The target is a putative quinol monooxygenase from Enterobacterales. Its site is a largely helical surface beside a few strands, with hydrophobic side chains bordered by acidic ones. The binder is a nanobody.

Target sequence: MLNVIDEDFIKPESIDTVLPFYRVLIAATTEEPLCIACNLYRDEKDPGHFIFIEEWPDRAALDTHCTSEHFTRLVPLIDQHTRKAAQYILMDVRVDPER

Starting nanobody: EVQLLESGGGEVQPGGSLRLSCAASGSAISDYPHSWYRQAPGKQREWVSTITIDDDALYAESVKGRFTISRDNAKNTLYLQMSSLRAEDTAVYYCARFDFTDDDIFYRRTYWGQGTLVTVKP

Structure prediction before any mutation:
């Protein structure tokens, strides 16, 4: 089980431009057979700070997603509008209150 | 260091053909997905075609049947064969490499060439 936080930092003037790309990306990603969850949120205090919260069975499934048609097509278009590089946190160990 | 250099642009009549090349340096072209994008004056950059690591070719609907993406791994070069060109194909064409890493730090990055101008005379 792999959980991922992907933080994208979009220029304020470009938010309306990237939203359609994000919508297509989310729709295609949630159709991937190995995608357990993919949700996009906006930071309440920074509207250009977009946060993906994702769940994948393992790292191989994430790697497959990152080579997918929709990812490789859409992400470069989104990245033309970023104010800084995207940041990723990969989390493979869930802290369990019973362990 | 990763560098991409496009060439092969020029003027062409409607219905004509051109082949664009993208010479890559800094790593093997076979290790990453590569794409062509284009940007007409005053418009947003748009996706044209992608060749995947597995050599699957994907195309925007507007160019299907007219454009062919390919690569020559020995020459470390990406190609776009364009045929049946139309005035609306006039644009600067960009080669792009999409990076991601499976090392200790996960990241993504797109490397862009400087572009090559294709002009289809009206």
């Amino acid at each position: 089980m792999l959980n991922v936080i992907d933080e994208d930092f979009i220029k304020p003037e470009s938010i309306d431009t990237v939203l359609p790309f994000y919508r297509v990306l989310i729709a295609a990603t949630t159709e991937e057979p190995l995608c357990i969850a993919c949700n996009l949120y906006r930071d309440e205090k920074d509207p250009g700070h977009f946060i993906f919260i994702e769940e994948w069975p393992d790292r191989a499934a994430l790697d497959t997603h990152c080579t997918s048609e929709h990812f490789t097509r859409l992400v470069p278009l989104i990245d033309q509008h970023t104010r800084k590089a995207a940041q990723y946190i990969l989390m493979d160990v869930r802290v369990d209150p019973e362990r | 260091e990763v560098q991409l250099l496009e060439s092969g642009g020029g003027e062409v009549q409607p219905g004509g053909s051109l082949r664009l090349s993208c010479a890559a340096s800094g790593s093997a072209i076979s290790d990453y997905p590569h794409s062509w994008y284009r940007q007409a004056p005053g418009k947003q950059r748009e996706w044209v075609s992608t060749i995947t690591i597995d050599d699957d070719a994907l195309y925007a609907e507007s160019v299907k049947g007219r454009f062919t993406i390919s690569r020559d791994n020995a020459k470390n070069t990406l190609y776009l064969q364009m045929s049946s060109l139309r005035a609306e194909d006039t644009a600067v064409y960009y080669c792009a490499r999409f990076d991601f890493t499976d090392d200790d730090i996960f990241y993504r990055r797109t490397y862009w060439g400087q572009g090559t101008l294709v002009t289809v005379k009206p």

All structures and binding effects here are computed, and none has been measured. Numbering is sequential along each chain and follows no antibody scheme. Mutations are always in the nanobody, and each variant is compared with its parent, the best design so far.

## Variant 1

In CDR3, F98 rests on target F71, T72, V75 and P76, and T110 on P76. What does F98Y+T110W do?

Result: Predicted binding is much weaker, with no reliable pose. Enlarging two side chains beside target P76 may crowd the helix.

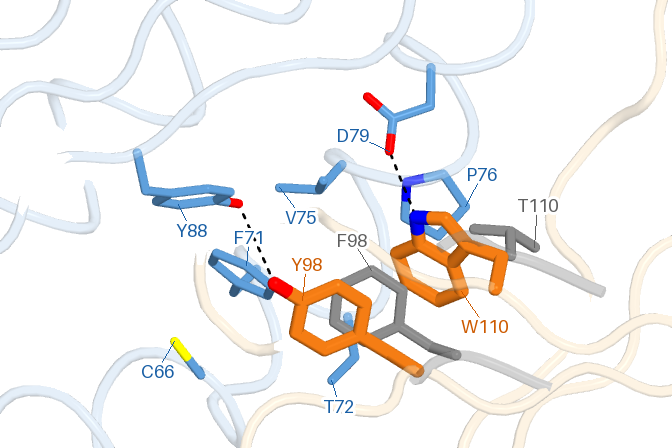
F98Y+T110W near target F71 and P76, with old side chains gray, new ones orange and target residues blue. The close-ups each come from a single predicted structure, whose polar contacts are dashed; the text goes by what most predictions agree on, which may be fewer bonds.

## Variant 2

Binder I53 grazes target T67, D102 lies near target D63, and T110 touches target P76. Binder R108 forms salt bridges with target D6, D8 and D79. How does I53S+D102N+R108Y+T110R fare?

Result: It comes out far behind in the prediction and cannot be placed confidently. Losing the salt bridges is a plausible cause.

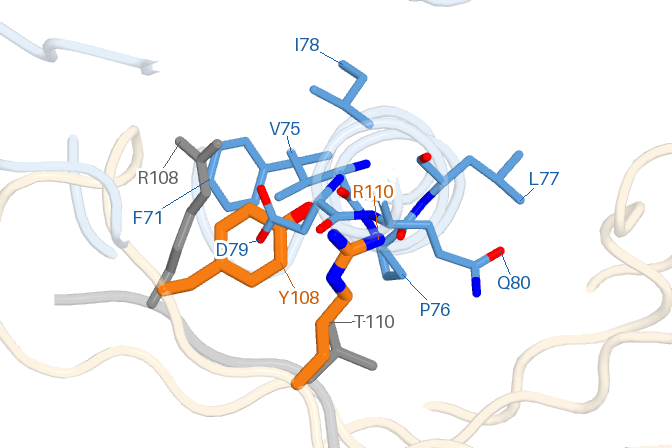
R108Y+T110R laid onto the parent's pose, near target V75, P76 and D79.

## Variant 3

Besides its salt bridges, binder R108 hydrogen-bonds to target Y88, while binder F98 covers the helix around target T72. What follows from F98M+R108Y?

Result: This is a poorer predicted binder. The methionine loses target T72, and the tyrosine meets target F71 and Y88 but cannot form salt bridges. A new hydrogen bond from binder T110 to target D79 apparently does not compensate.

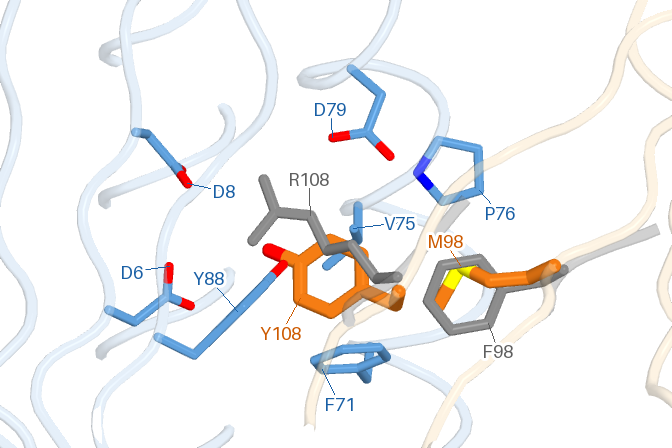
F98M+R108Y near target D6, D8, F71 and D79.

## Variant 4

P33 in CDR1 touches target T72, and F106 in CDR3 lies against target L62, C66, Y88 and L90. What does P33I+F106G do?

Result: Predicted binding is weaker. The isoleucine adds target T67, the pose shifts, and CDR3 makes backbone hydrogen bonds to target A86 and Y88. These probably fail to replace the ring's hydrophobic packing.

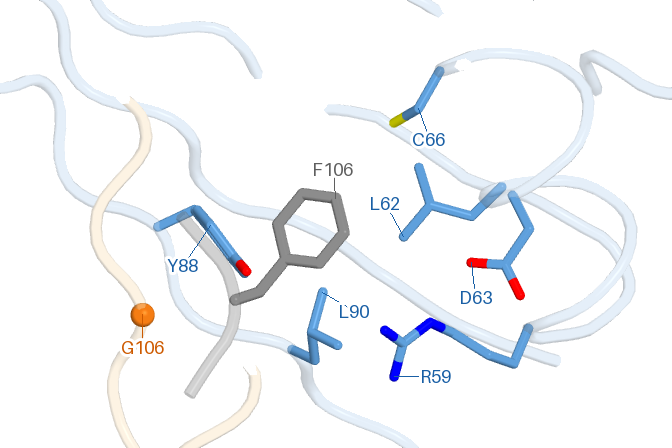
F106G near target L62, C66, Y88 and L90.

## Variant 5

Binder I53 brushes target T67, F98 and T110 share target P76, and R108 pairs with the target's aspartates. How does I53L+F98H+R108L+T110D compare?

Result: It is a far poorer predicted binder, without a dependable pose. Removing a positive charge and adding a negative one likely suits this acidic region badly.

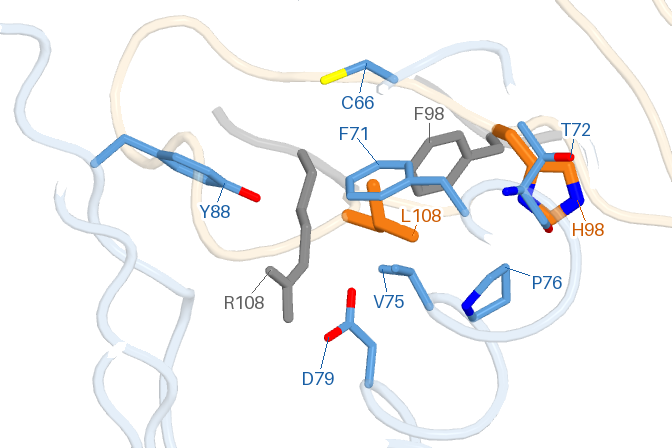
F98H+R108L laid onto the parent's pose, near target F71, V75 and D79.

## Variant 6

Binder S35 skims target T72, which binder F98 also contacts. Binder L58 touches target E69, and binder D102 neighbors target D63. What about S35Y+L58K+F98M+D102E?

Result: The prediction puts it far behind and settles on no pose. A bulky tyrosine may crowd target T72, while glutamate would retain the repulsion with D63.

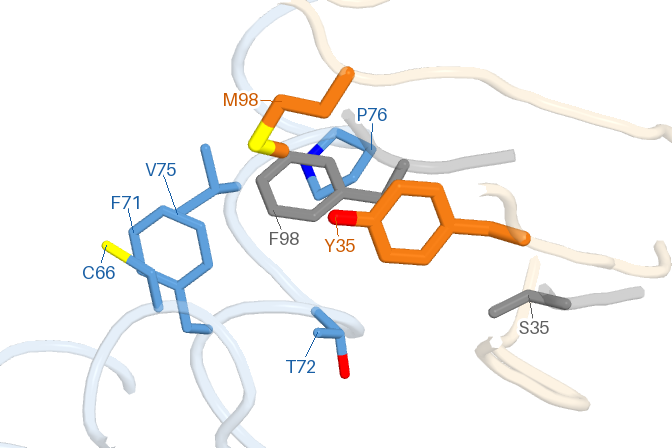
S35Y+F98M near target F71, T72 and V75.

## Variant 7

Binder S35 only just reaches target T72, and T110 sits against target P76. What is the effect of S35E+T110W?

Result: Predicted binding is much weaker, with no trustworthy pose. Both variants containing T110W so far fare badly, suggesting crowding, though burying a glutamate could also be costly.

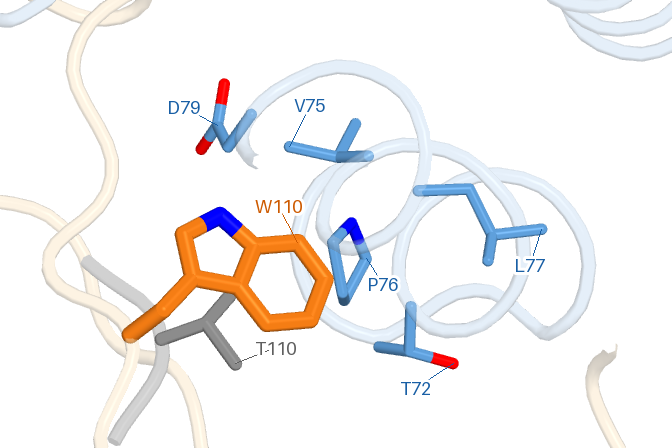
T110W laid onto the parent's pose, near target P76 and D79.

## Variant 8

In CDR3, F98 covers target F71, F100 touches target C66 and T67, T101 grazes target R59, and R108 engages the target's aspartates. How does F98R+F100Y+T101V+R108W fare?

Result: It falls far behind in the prediction, its placement uncertain. The mutations put charge on a hydrophobic patch and remove it from an acidic one, probably a double mismatch.

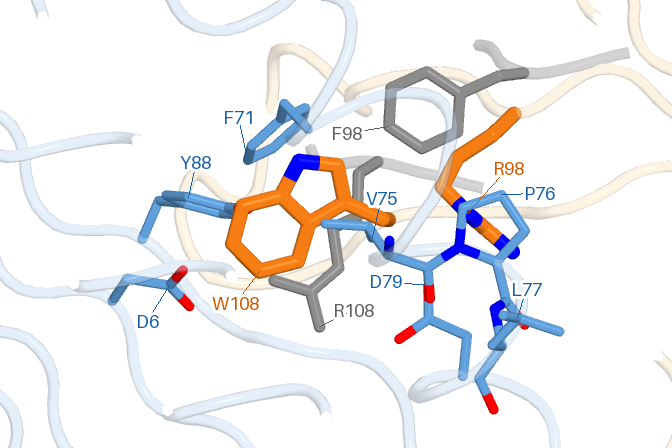
F98R+R108W laid onto the parent's pose, near target D6, F71 and D79.

## Variant 9

D54 in CDR2 has no lasting target contact, whereas binder F106 covers target L62, C66, Y88 and L90. What does D54N+F106G do?

Result: Predicted binding is much weaker, and no clear pose emerges. Glycine may both remove packing and loosen the loop.

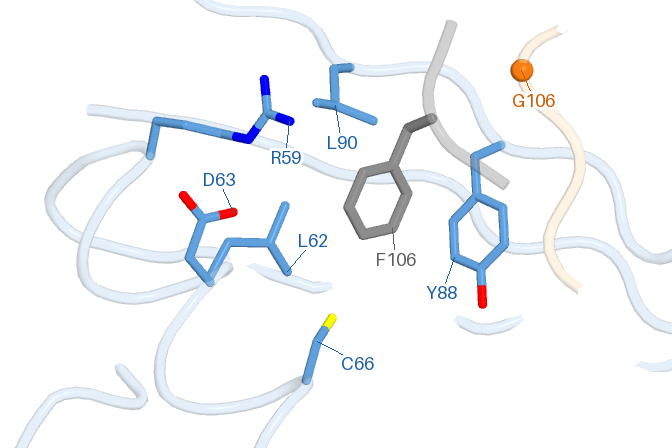
F106G laid onto the parent's pose, near target L62, C66 and Y88.

## Variant 10

Binder D102 sits near the like-charged target D63, and binder R109 makes no consistent contact. How does D102L+R109T compare with the parent, still the starting design?

Result: Predicted binding is much stronger, and this variant becomes the parent. Binder L102 lies against target Y88 and L90 and makes a backbone hydrogen bond to target R59. Binder F100 trades target T67 for F71 and Y88, while binder F106 releases target L62 and L90. Replacing repulsion with hydrophobic packing is the likely gain, although neither mutation is tested alone.

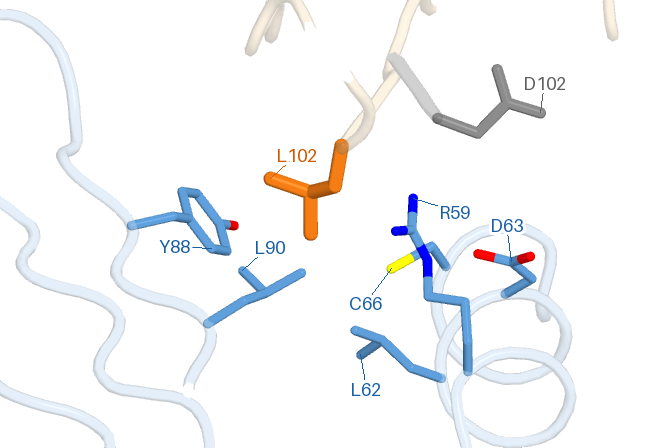
D102L near target R59, D63, Y88 and L90.

## Variant 11

Binder T52, A57 and Y107 lack stable contacts, while L58 touches target E69. What follows from T52L+A57T+L58Q+Y107T?

Result: It comes out ahead in the prediction, and all four mutations carry forward. Binder L52 reaches target E69 and T72, Q58 keeps target E69, and P33 regains target T72. Neither new threonine makes steady contact. Added CDR2 packing may explain the gain, but its contribution is not isolated.

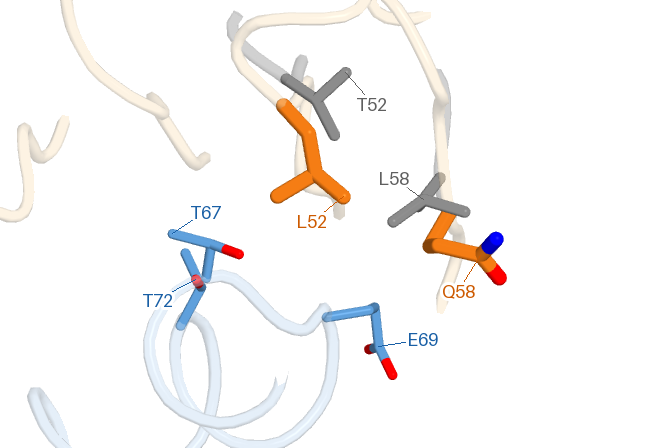
T52L+L58Q near target T67, E69 and T72.

## Variant 12

Binder F100 now nestles against target C66, F71 and Y88, and R108 still pairs with target D6, D8 and D79. What does F100I+R108L do?

Result: The variant is a much poorer predicted binder, with no reliable pose. These aliphatic side chains presumably replace neither the ring's reach nor the charge pairing.

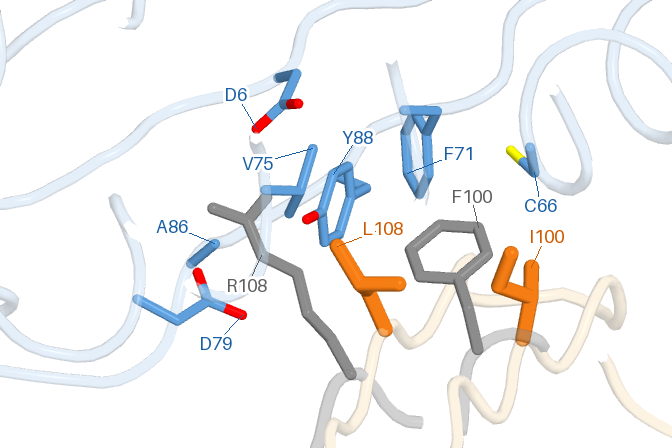
F100I+R108L near target D6, F71, D79 and Y88.

## Variant 13

Binder T50 brushes target T72 and R73, and L52 touches target E69 and T72. Binder F98 spans target F71, T72, V75 and P76, and F106 meets target A86 and Y88. How does T50L+L52Y+F98L+F106I fare?

Result: Predicted binding is weaker. Binder Y52 hydrogen-bonds to the backbone of target T67 and E69, and I106 touches target Y88 and L90, but L98 retains only target T72. Lost coverage of the helix may outweigh the new bonds.

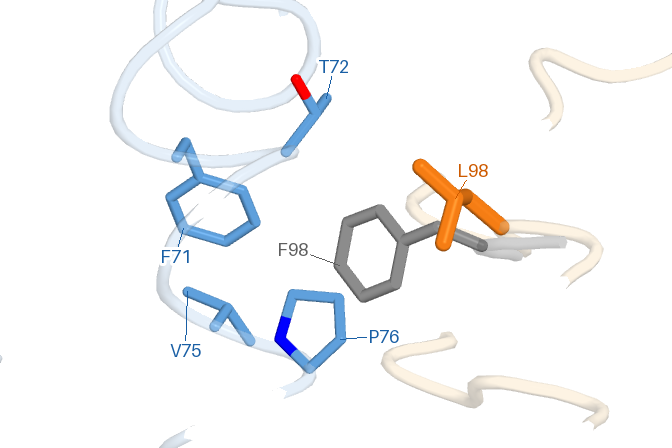
F98L near target F71, T72, V75 and P76.

## Variant 14

Binder F100 and F106 share target Y88, the first also touching target C66 and F71, the second target A86. What about F100L+F106G?

Result: It comes out far behind in the prediction. The leucine keeps the same partners, while the glycine scarcely reaches its own. Losing the ring at 106 is a likely cost, as it may be in the earlier F106G variants.

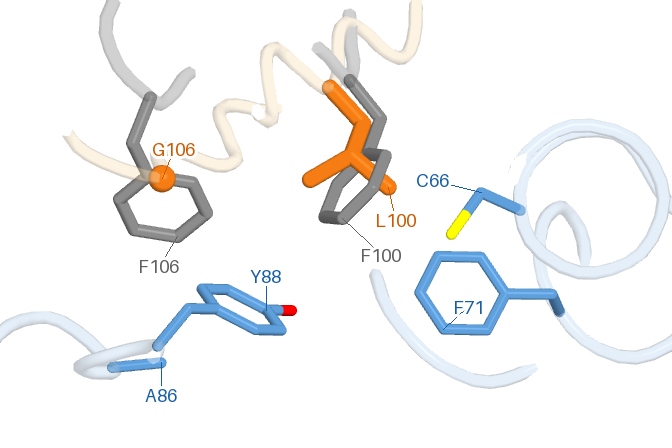
F100L+F106G near target C66, F71, A86 and Y88.

## Variant 15

Binder T50 skims target T72 and R73, Q58 touches target E69, and F100 and L102 both lean on target Y88. How does T50V+Q58P+F100M+L102Y compare?

Result: This is a poorer predicted binder. Binder M100 keeps target C66 and F71, and Y102 contacts target R59 and hydrogen-bonds to target D63. Both leave target Y88, suggesting that its packing is worth more than the added polar contact.

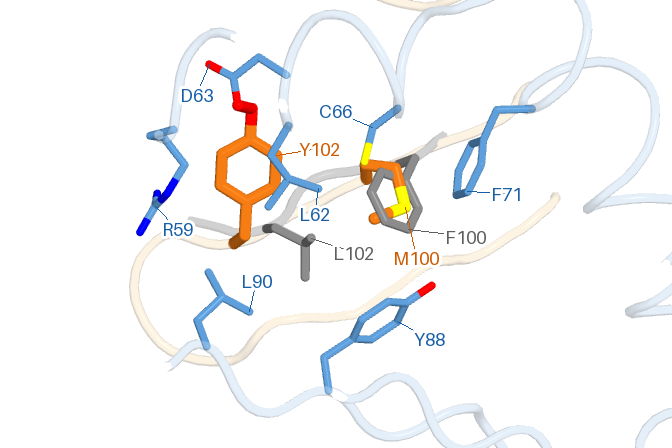
F100M+L102Y near target R59, D63, C66 and Y88.

## Variant 16

Binder F100 links target C66, F71 and Y88, while D103 grazes target R59. What does F100L+D103E do?

Result: Predicted binding is weaker. Binder E103 still only grazes target R59, L100 holds just target C66, and other CDR3 residues lose contacts with target Y88 and A86. The ring may brace the loop, though the same leucine keeps its partners in variant 14, so contacts give an incomplete explanation.

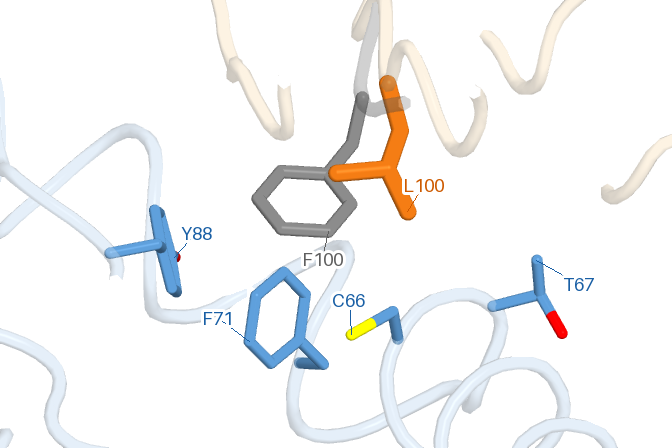
F100L near target C66, F71 and Y88.

## Variant 17

Binder L52 touches target E69 and T72, and F100 lies on target C66, F71 and Y88. Binder R108 bridges the target's aspartates, and T110 meets target P76. What follows from L52H+F100T+R108Y+T110S?

Result: The prediction leaves it far behind, without a convincing pose. Giving up hydrophobic packing and salt bridges together is the probable reason.

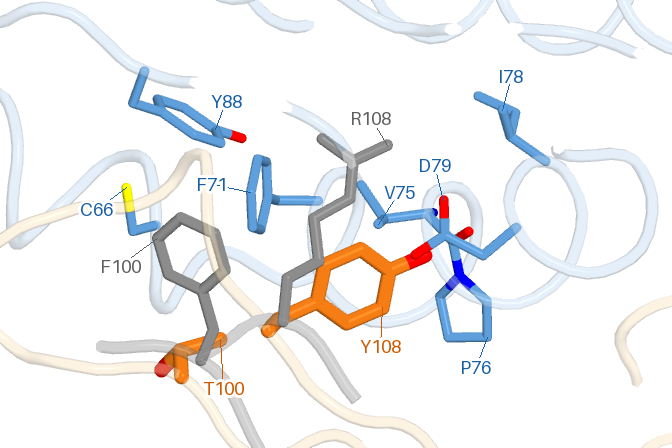
F100T+R108Y laid onto the parent's pose, near target F71, D79 and Y88.

## Variant 18

Binder F98 and T110 share target P76, D103 brushes target R59, and F106 covers target A86 and Y88. How does F98Y+D103N+F106Y+T110L fare?

Result: Predicted binding is much weaker, and no dependable pose shows why. As in variant 1, F98Y accompanies a larger residue at 110, hinting at limited room along the helix.

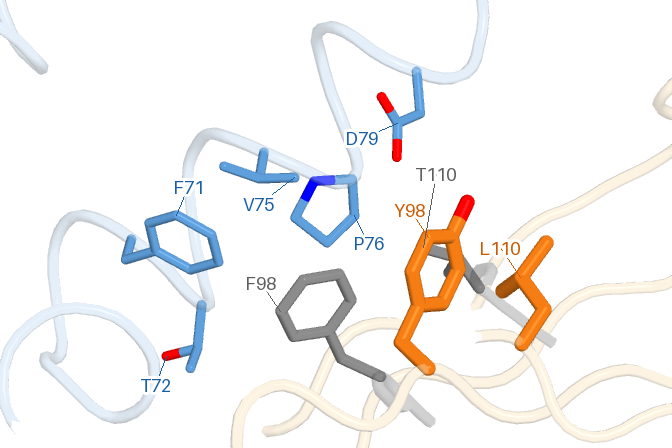
F98Y+T110L near target F71, V75 and P76.

## Variant 19

Binder L52 touches target E69 and T72, F100 and L102 share target Y88, and D103 skims target R59. What does L52Y+F100V+L102Q+D103Y do?

Result: It is a far poorer predicted binder. Binder Y52 keeps the same partners and Y103 has no steady contact. Binder V100 reaches only target C66, and Q102 trades target Y88 and L90 for D63. Uncovering that hydrophobic patch probably drives the loss.

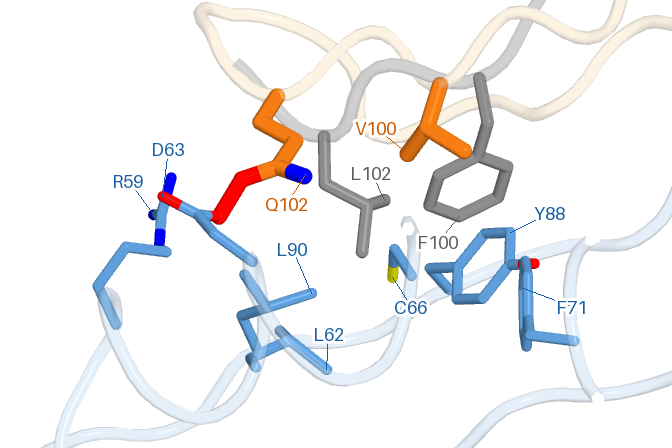
F100V+L102Q near target D63, C66, Y88 and L90.

## What the target wants

The best design is variant 11, a far better predicted binder than the start, with a confidently modelled interface. It carries T52L+A57T+L58Q+D102L+Y107T+R109T.

Final nanobody: EVQLLESGGGEVQPGGSLRLSCAASGSAISDYPHSWYRQAPGKQREWVSTILIDDDTQYAESVKGRFTISRDNAKNTLYLQMSSLRAEDTAVYYCARFDFTLDDIFTRTTYWGQGTLVTVKP

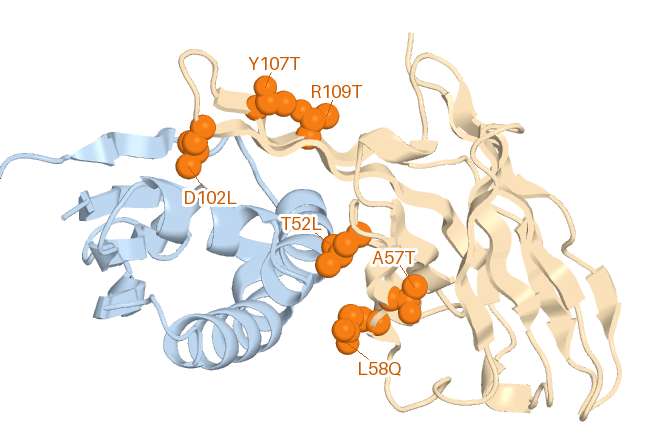
The final complex, with the target pale blue, the binder pale orange and side chains that differ from the start as orange spheres.

The predictions favor a hydrophobic CDR3 face with a well-placed positive charge, R108, against target D6, D8 and D79. They favor phenylalanine at binder 98 for the helix from target F71 to P76, and at binder 100 and 106 around target Y88. Leucine at binder 102 extends that packing to target L90, and leucine at binder 52 covers target E69 and T72. The binder's framework residues Y37, R45, W47 and W112 line the target between R73 and Q80, but are never varied.

Because mutations always come in groups, preferences at single positions remain inferences. The predictions disfavor variants that replace R108, substitute the three phenylalanines, add bulk at binder 35 or 110, or keep an acid at binder 102 beside target D63. New hydrogen bonds do not appear to repay lost hydrophobic packing on this surface.